The target is a DUF1433 domain-containing protein from Terribacillus.

Target sequence: MKDNYDEETVTNAKETARSYVENNFKDIETIELNEPRESQMGSLKIDGTVNGESEFTISFNQDFTVASISLGEGFPERFEECSKKSCDY

Starting minibinder: MKRIRRYTFYYDKETGMLTLRDVRSGEELIAPNAEALLRELADRYGDDISKLKFNDDGILEIFVED

Folding the sequences together gives this model.
């Protein structure tokens, strides 16, 4: 059966992913987000692409904070002020 | 068929974040602690993981049957 997240969950996940990427990485011009999906372990994930070329995947905690992020090769660098800890999102 | 996925692993003392960098693709998996990191690996490889080990060079090897 396909995963179906309610509208509030989809909106929260997309807003969080966009905010996280924009606030933590330099040179973000465009962001494309796929629909949220459920991992085989039940985690909420969003895949996306920045600047039409660089891929990422965000995995979420149950409270919609970011649990982890995967960055494809060539992904823009983090802002220097965020290198000591993630910036707010 | 078995595959080995190889990652360099480092801990960033300033951020407290752990990073696995895939040695072939350059993809980086970034997580705040070992539990989150292992959870993501389980999401990726699930039941296909037969073992995990660090080799003599400090490279994490994940043995995956697929």
């Amino acid at each position: 059966m396909k995963d179906n997240y309610d509208e509030e969950t989809v909106t929260n996940a997309k807003e969080t992913a966009r905010s996280y990427v924009e606030n933590n990485f330099k040179d973000i011009e465009t962001i494309e987000l796929n629909e949220p999906r459920e991992s085989q372990m039940g985690s909420l994930k969003i895949d996306g692409t920045v600047n039409g070329e660089s891929e990422f995947t965000i995995s979420f905690n149950q409270d919609f904070t970011v649990a982890s992020i995967s960055l494809g090769e060539g992904f823009p660098e983090r802002f220097e002020e965020c290198s000591k800890k993630s910036c707010d999102y | 068929m078995k595959r080995i996925r190889r990652y360099t692993f480092y801990y960033d003392k300033e951020t407290g974040m752990l990073t696995l960098r895939d040695v072939r693709s350059g993809e980086e998996l970034i997580a705040p602690n070992a539990e989150a990191l292992l959870r993501e690996l389980a999401d990726r490889y699930g039941d296909d993981i037969s073992k995990l080990k660090f080799n003599d060079d400090g490279i994490l090897e994940i043995f995956v049957e697929d």

All structures and changes in binding described here are computed predictions, not measurements.

The first round makes the replacement M17Q in the binder's second strand, where Met17 has no lasting contact with the target. The modelled interface improves, and the variant becomes the running best. Gln17 hydrogen-bonds to the backbone of target Ser83 and rests against target Lys84, which also gains a salt bridge with binder Asp12 and a hydrogen bond from its backbone to binder Thr15. The amide probably helps settle this edge of the binder against the target loop.

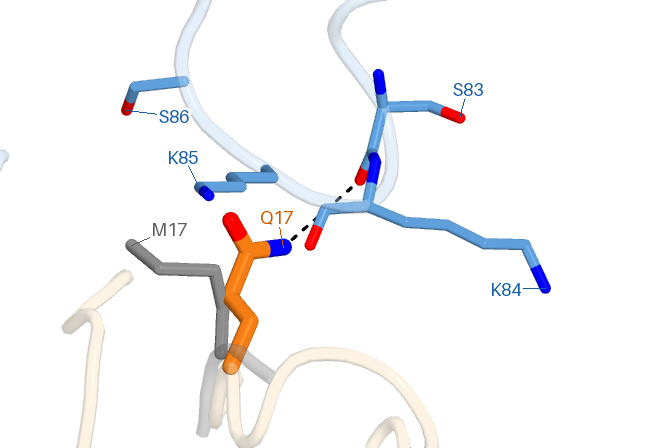
M17Q beside target Ser83, Lys84, Lys85 and Ser86, with the old side chain gray, the new one orange and target residues blue. In every panel, a dashed line is a polar contact in that particular model; the discussion ignores those that don't recur across predictions.

Round 2 tests R21L in the same strand, where Arg21 only grazes target Glu73. The variant comes out far behind in the prediction. Leu21 finds no steady partner, and although binder Glu14 and Glu27 gain polar contacts, the hydrogen bonds of Thr15 and Gln17 disappear. Arginine may help orient the binder through its attraction to the nearby glutamate.

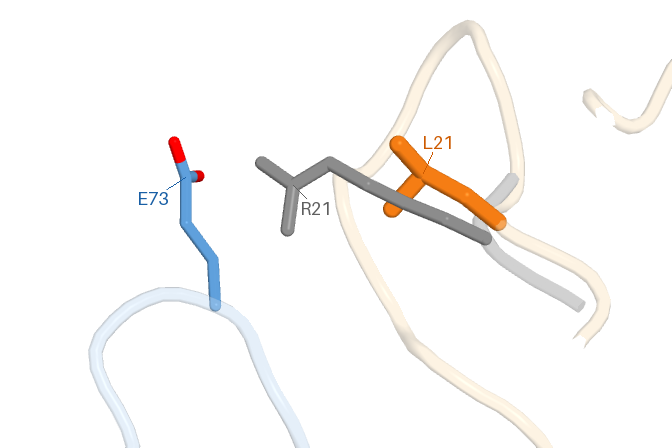
R21L near target Glu73.

Round 3, Q17H/L29F, alters the glutamine that engages target Ser83 and Lys84 and a third-strand leucine that brushes target Ser68, Ile69 and Ser70. The pair is predicted to weaken binding greatly and is dropped. The binder docks differently, with His17 disengaged and Phe29 against target Ser68. Losing the glutamine's hydrogen bond and adding a bulky ring could each contribute.

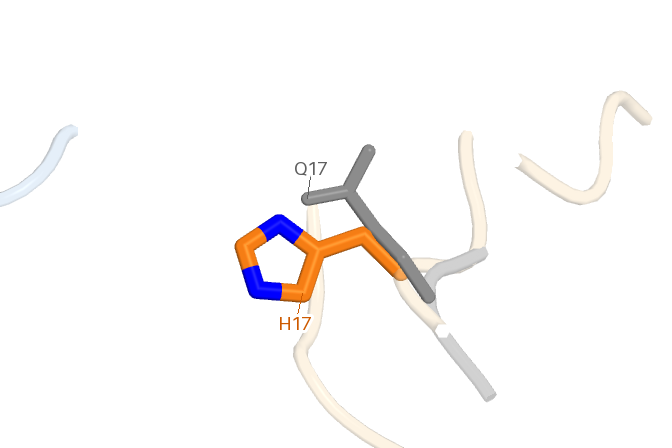
Q17H, with the old binder laid onto the new pose and no target residue close enough to draw.

In round 4, D12S shortens a first-strand aspartate that lies against target Lys84 and forms a salt bridge with it. The replacement is predicted to be severely damaging, so Asp12 stays. The binder can no longer be placed reliably, which leaves its contacts unknown. At this stage, it may need a side chain here that can reach the lysine.

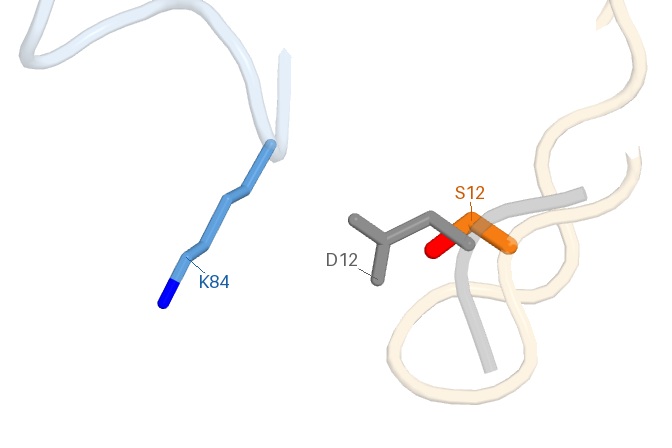
D12S beside target Lys84.

Round 5 combines L29F/A36Y; Leu29 skims target residues 68 to 70, and Ala36, in the binder's first helix, just reaches target Ala67. The modelled interface deteriorates, and neither replacement is kept. Phe29 again leans on target Ser68, Tyr36 grazes target Asn61, and binder Thr15 and Gln17 lose their hydrogen bonds. Either ring might shift the binder enough to loosen those contacts.

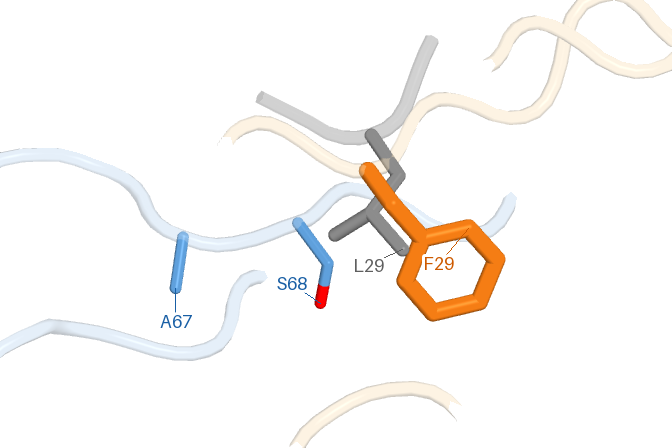
L29F near target Ala67 and Ser68, with the old binder laid onto the new pose.

Round 6 introduces E28I/P32E. Glu28, in the binder's third strand, pairs backbone to backbone with target Leu71, while Pro32, in the following loop, scarcely meets target Ala67. The variant comes out far ahead in the prediction and becomes the running best. Ile28 keeps the backbone bond and adds nonpolar contact with Leu71. Glu32 lies against Ala67, pairs with its backbone and hydrogen-bonds to target Ser86. Binder Ile30, Ala36 and Arg39 gain contacts with target Arg78, Ala67 and Ser43, respectively, while Asp12 loosens from target Lys84 and Gln17 loses its bond to target Ser83. Isoleucine suits strands, and replacing proline frees a backbone NH, so longer, better-packed strand pairing is a likely explanation, although the two replacements are not tested separately.

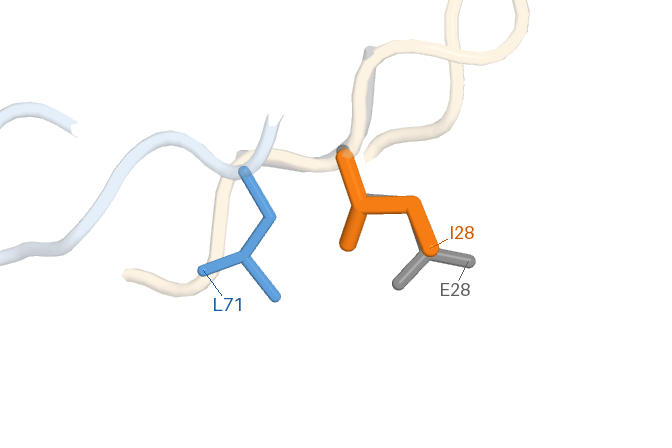
E28I beside target Leu71.

Round 7 places D43Y in the binder's first helix. Asp43 hydrogen-bonds to target Ser39 and the Met41 backbone, sits against Met41 and forms a salt bridge with target Lys45. The replacement is predicted to be tolerated, without displacing the running best. Tyr43 covers the same residues and hydrogen-bonds to target Arg37, which may offset the lost polar contacts.

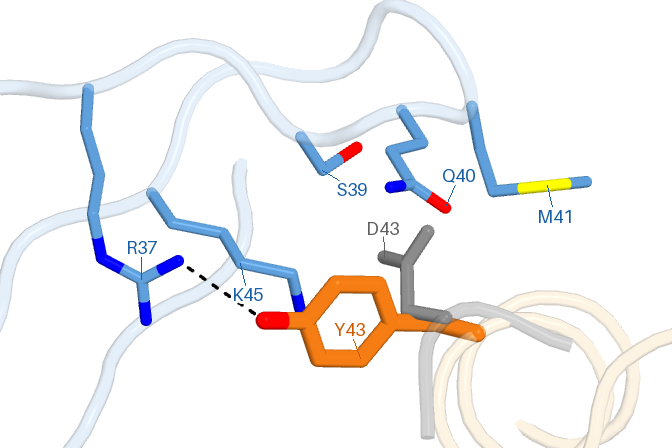
D43Y among target Arg37, Ser39, Gln40, Met41 and Lys45.

Round 8 tries D43E on that same aspartate, with its bonds to target Ser39, Met41 and Lys45. The variant comes out level in the prediction, and Asp43 remains. Glu43 preserves the salt bridge and the contact with Met41, and hydrogen-bonds to target Ser39 and Ser43. The site seems to accept quite different side chains that still reach Met41 and Lys45.

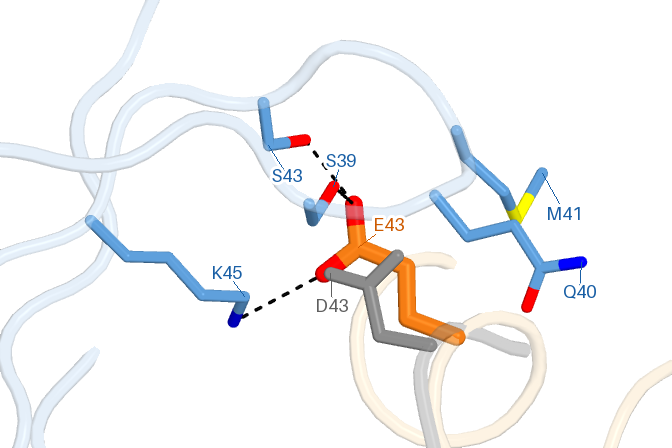
D43E among target Ser39, Gln40, Met41, Ser43 and Lys45.

In round 9, A31E changes a third-strand alanine in light contact with target Ala67 and Ser68. The modelled interface deteriorates sharply, and the variant is discarded. Glu31 presses on Ser68 and binder Glu32 reaches target Tyr20, but in the binder's helix Ala36 loses target Ala67 and Arg39 loses target Ser43 and Asn61. A larger, charged side chain here plausibly tilts the helix away.

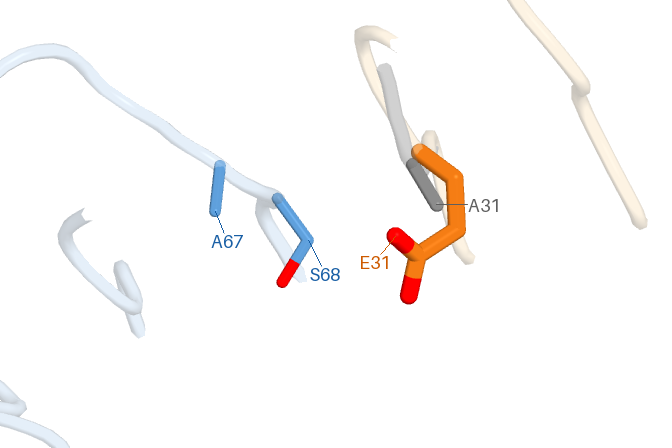
A31E beside target Ala67 and Ser68.

Round 10 applies R39L to the helical arginine that hydrogen-bonds to target Ser43 and Asn61. Predicted binding is essentially unchanged, and Arg39 is retained. Leu39 settles against target Met41 instead, suggesting that nonpolar contact can stand in for those bonds.

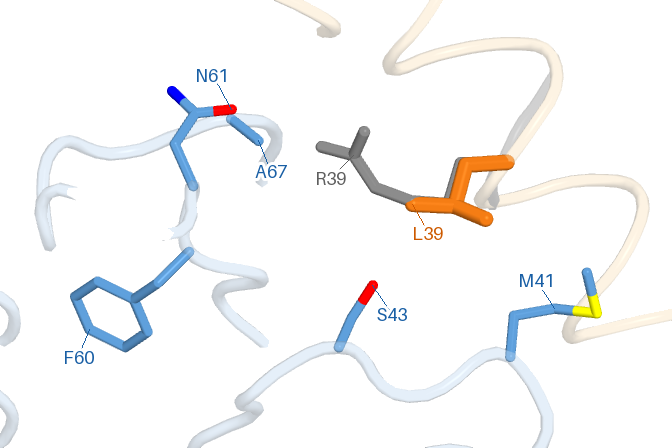
R39L with target Met41, Ser43, Phe60, Asn61 and Ala67.

Round 11, T15V/R39Q, changes that arginine together with a loop threonine that bonds to the target Lys84 backbone and touches Lys85. The pair is predicted to weaken binding and is not kept. Both new residues make only glancing contacts. Valine lacks threonine's hydroxyl, and glutamine reproduces neither arginine's bonds nor leucine's packing, so either could be responsible.

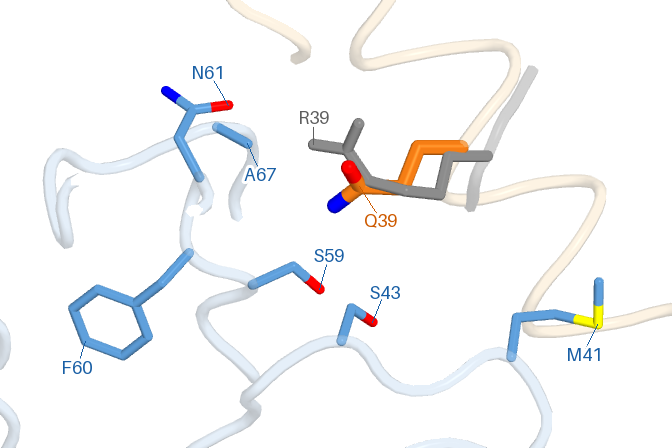
R39Q with target Met41, Ser43, Ser59, Phe60, Asn61 and Ala67.

Round 12 makes G46A at a binder loop glycine with no regular target partner. The prediction shows little difference, and the running best stands. Ala46 just reaches target Gln40, while binder Thr15, Glu32 and Arg39 each give up hydrogen bonding to a target residue. The contacts do not explain why this costs so little.

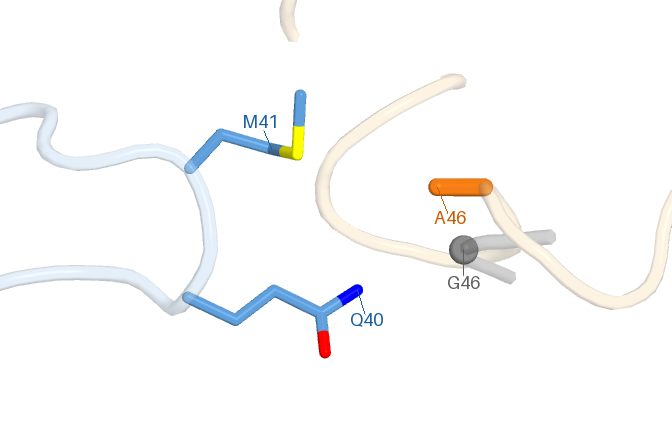
G46A near target Gln40 and Met41.

Round 13 tests D12F/I30M. Asp12 now only brushes target Lys84, whereas Ile30 pairs with the target Ile69 backbone and nestles against Ile69 and Arg78. The combination is predicted to be tolerated but is not adopted. Phe12 lies along Lys84, and Met30 keeps the backbone bond and the Arg78 contact while losing the packing against Ile69. The gain and the loss may cancel.

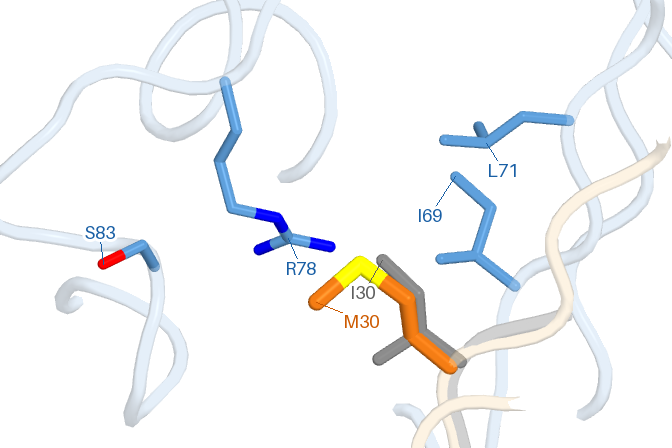
I30M among target Ile69, Leu71, Arg78 and Ser83.

In round 14, L29M exchanges the leucine that skims target Ser68, Ile69 and Ser70. The variant comes out behind in the prediction, so Leu29 stays. Met29 grazes only Ile69 and Ser70, and the bonds from binder Thr15 to target Lys84 and from binder Arg39 to target Ser43 vanish. A branched aliphatic residue may support this strand better than flexible methionine.

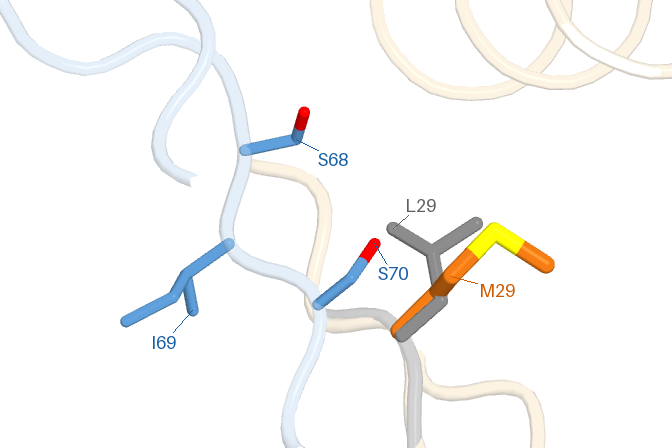
L29M beside target Ser68, Ile69 and Ser70.

Round 15 introduces N55K in the binder's fourth strand, where Asn55 has no persistent target contact. The replacement is predicted to be advantageous and joins the running best. Lys55 is likewise unengaged, and binder Arg39 loses its bond to target Ser43, so the contacts do not account for the gain. An effect on the binder's charge or fold is possible.

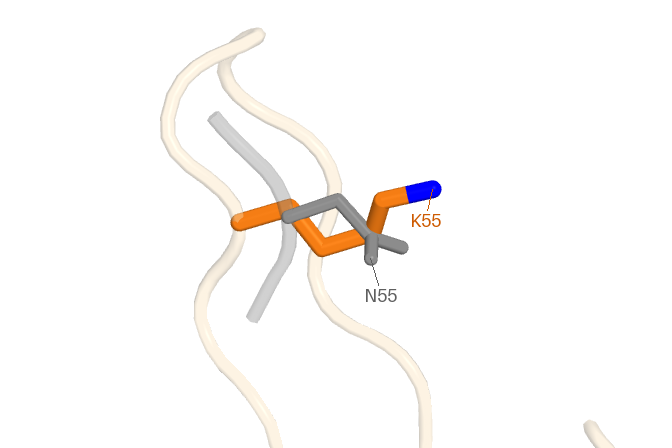
N55K, with no target residue close enough to draw.

Round 16, T8A/L29I, alters a first-strand threonine without steady target contact and the leucine beside target residues 68 to 70. The modelled interface is about as good as before, and the running best is unchanged. Ala8 stays uninvolved and Ile29 brushes target Ile69 and Ser70, while binder Tyr10 and Arg44 lose hydrogen bonds to target Lys84 and Ser70. The result fits a preference for branched aliphatic residues at position 29.

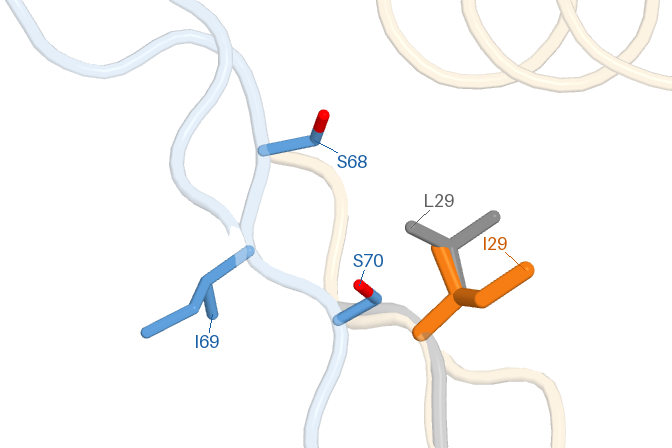
L29I beside target Ser68, Ile69 and Ser70.

The best design overall carries M17Q/E28I/P32E/N55K. It comes out far ahead of the starting design in the prediction, with a confidently modelled interface.

Final sequence: MKRIRRYTFYYDKETGQLTLRDVRSGEILIAENAEALLRELADRYGDDISKLKFKDDGILEIFVED

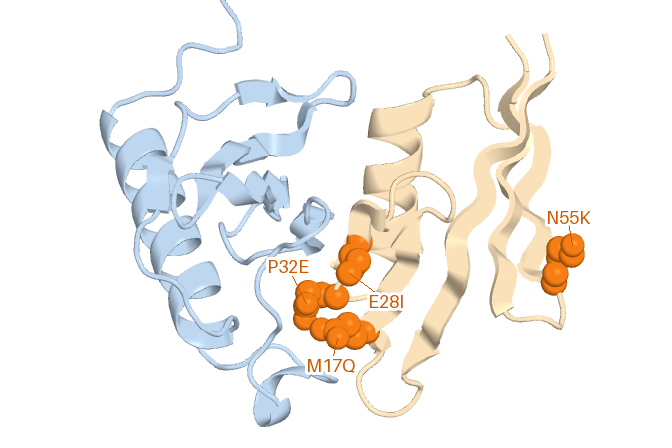
The final complex, with the target pale blue, the binder pale orange and side chains that differ from the start as orange spheres.

The predictions favor a binder whose backbone at positions 28, 30 and 32 pairs with target Leu71, Ile69 and Ala67. Hydrophobic side chains suit 28 and 30, together with glutamate rather than proline at 32. Between them, leucine or isoleucine fits at 29, and small alanine at 31.

The binder's helix supplies a second patch. Ala36 meets target Ala67, Ala42 meets target Met41, Glu40 and Asp43 pair with target Lys45, and Arg44 bonds to target Ser70. Position 43 also accepts glutamate or tyrosine, and position 39 either arginine or leucine. In a third patch, binder Tyr10, Asp12 and Thr15 surround target Lys84, and a hydrogen-bonding glutamine is favored at 17, where it ultimately reaches target Arg78. Away from the interface, lysine is preferred to asparagine at binder position 55.

The predictions argue against glutamate at binder position 31, methionine at 29, leucine at 21 and serine at 12. Phenylalanine at 29 and T15V/R39Q are also suspect, although that evidence comes only from combined replacements. Light contact with the target, as at binder positions 21, 29 and 31, does not mean that a residue is free to change.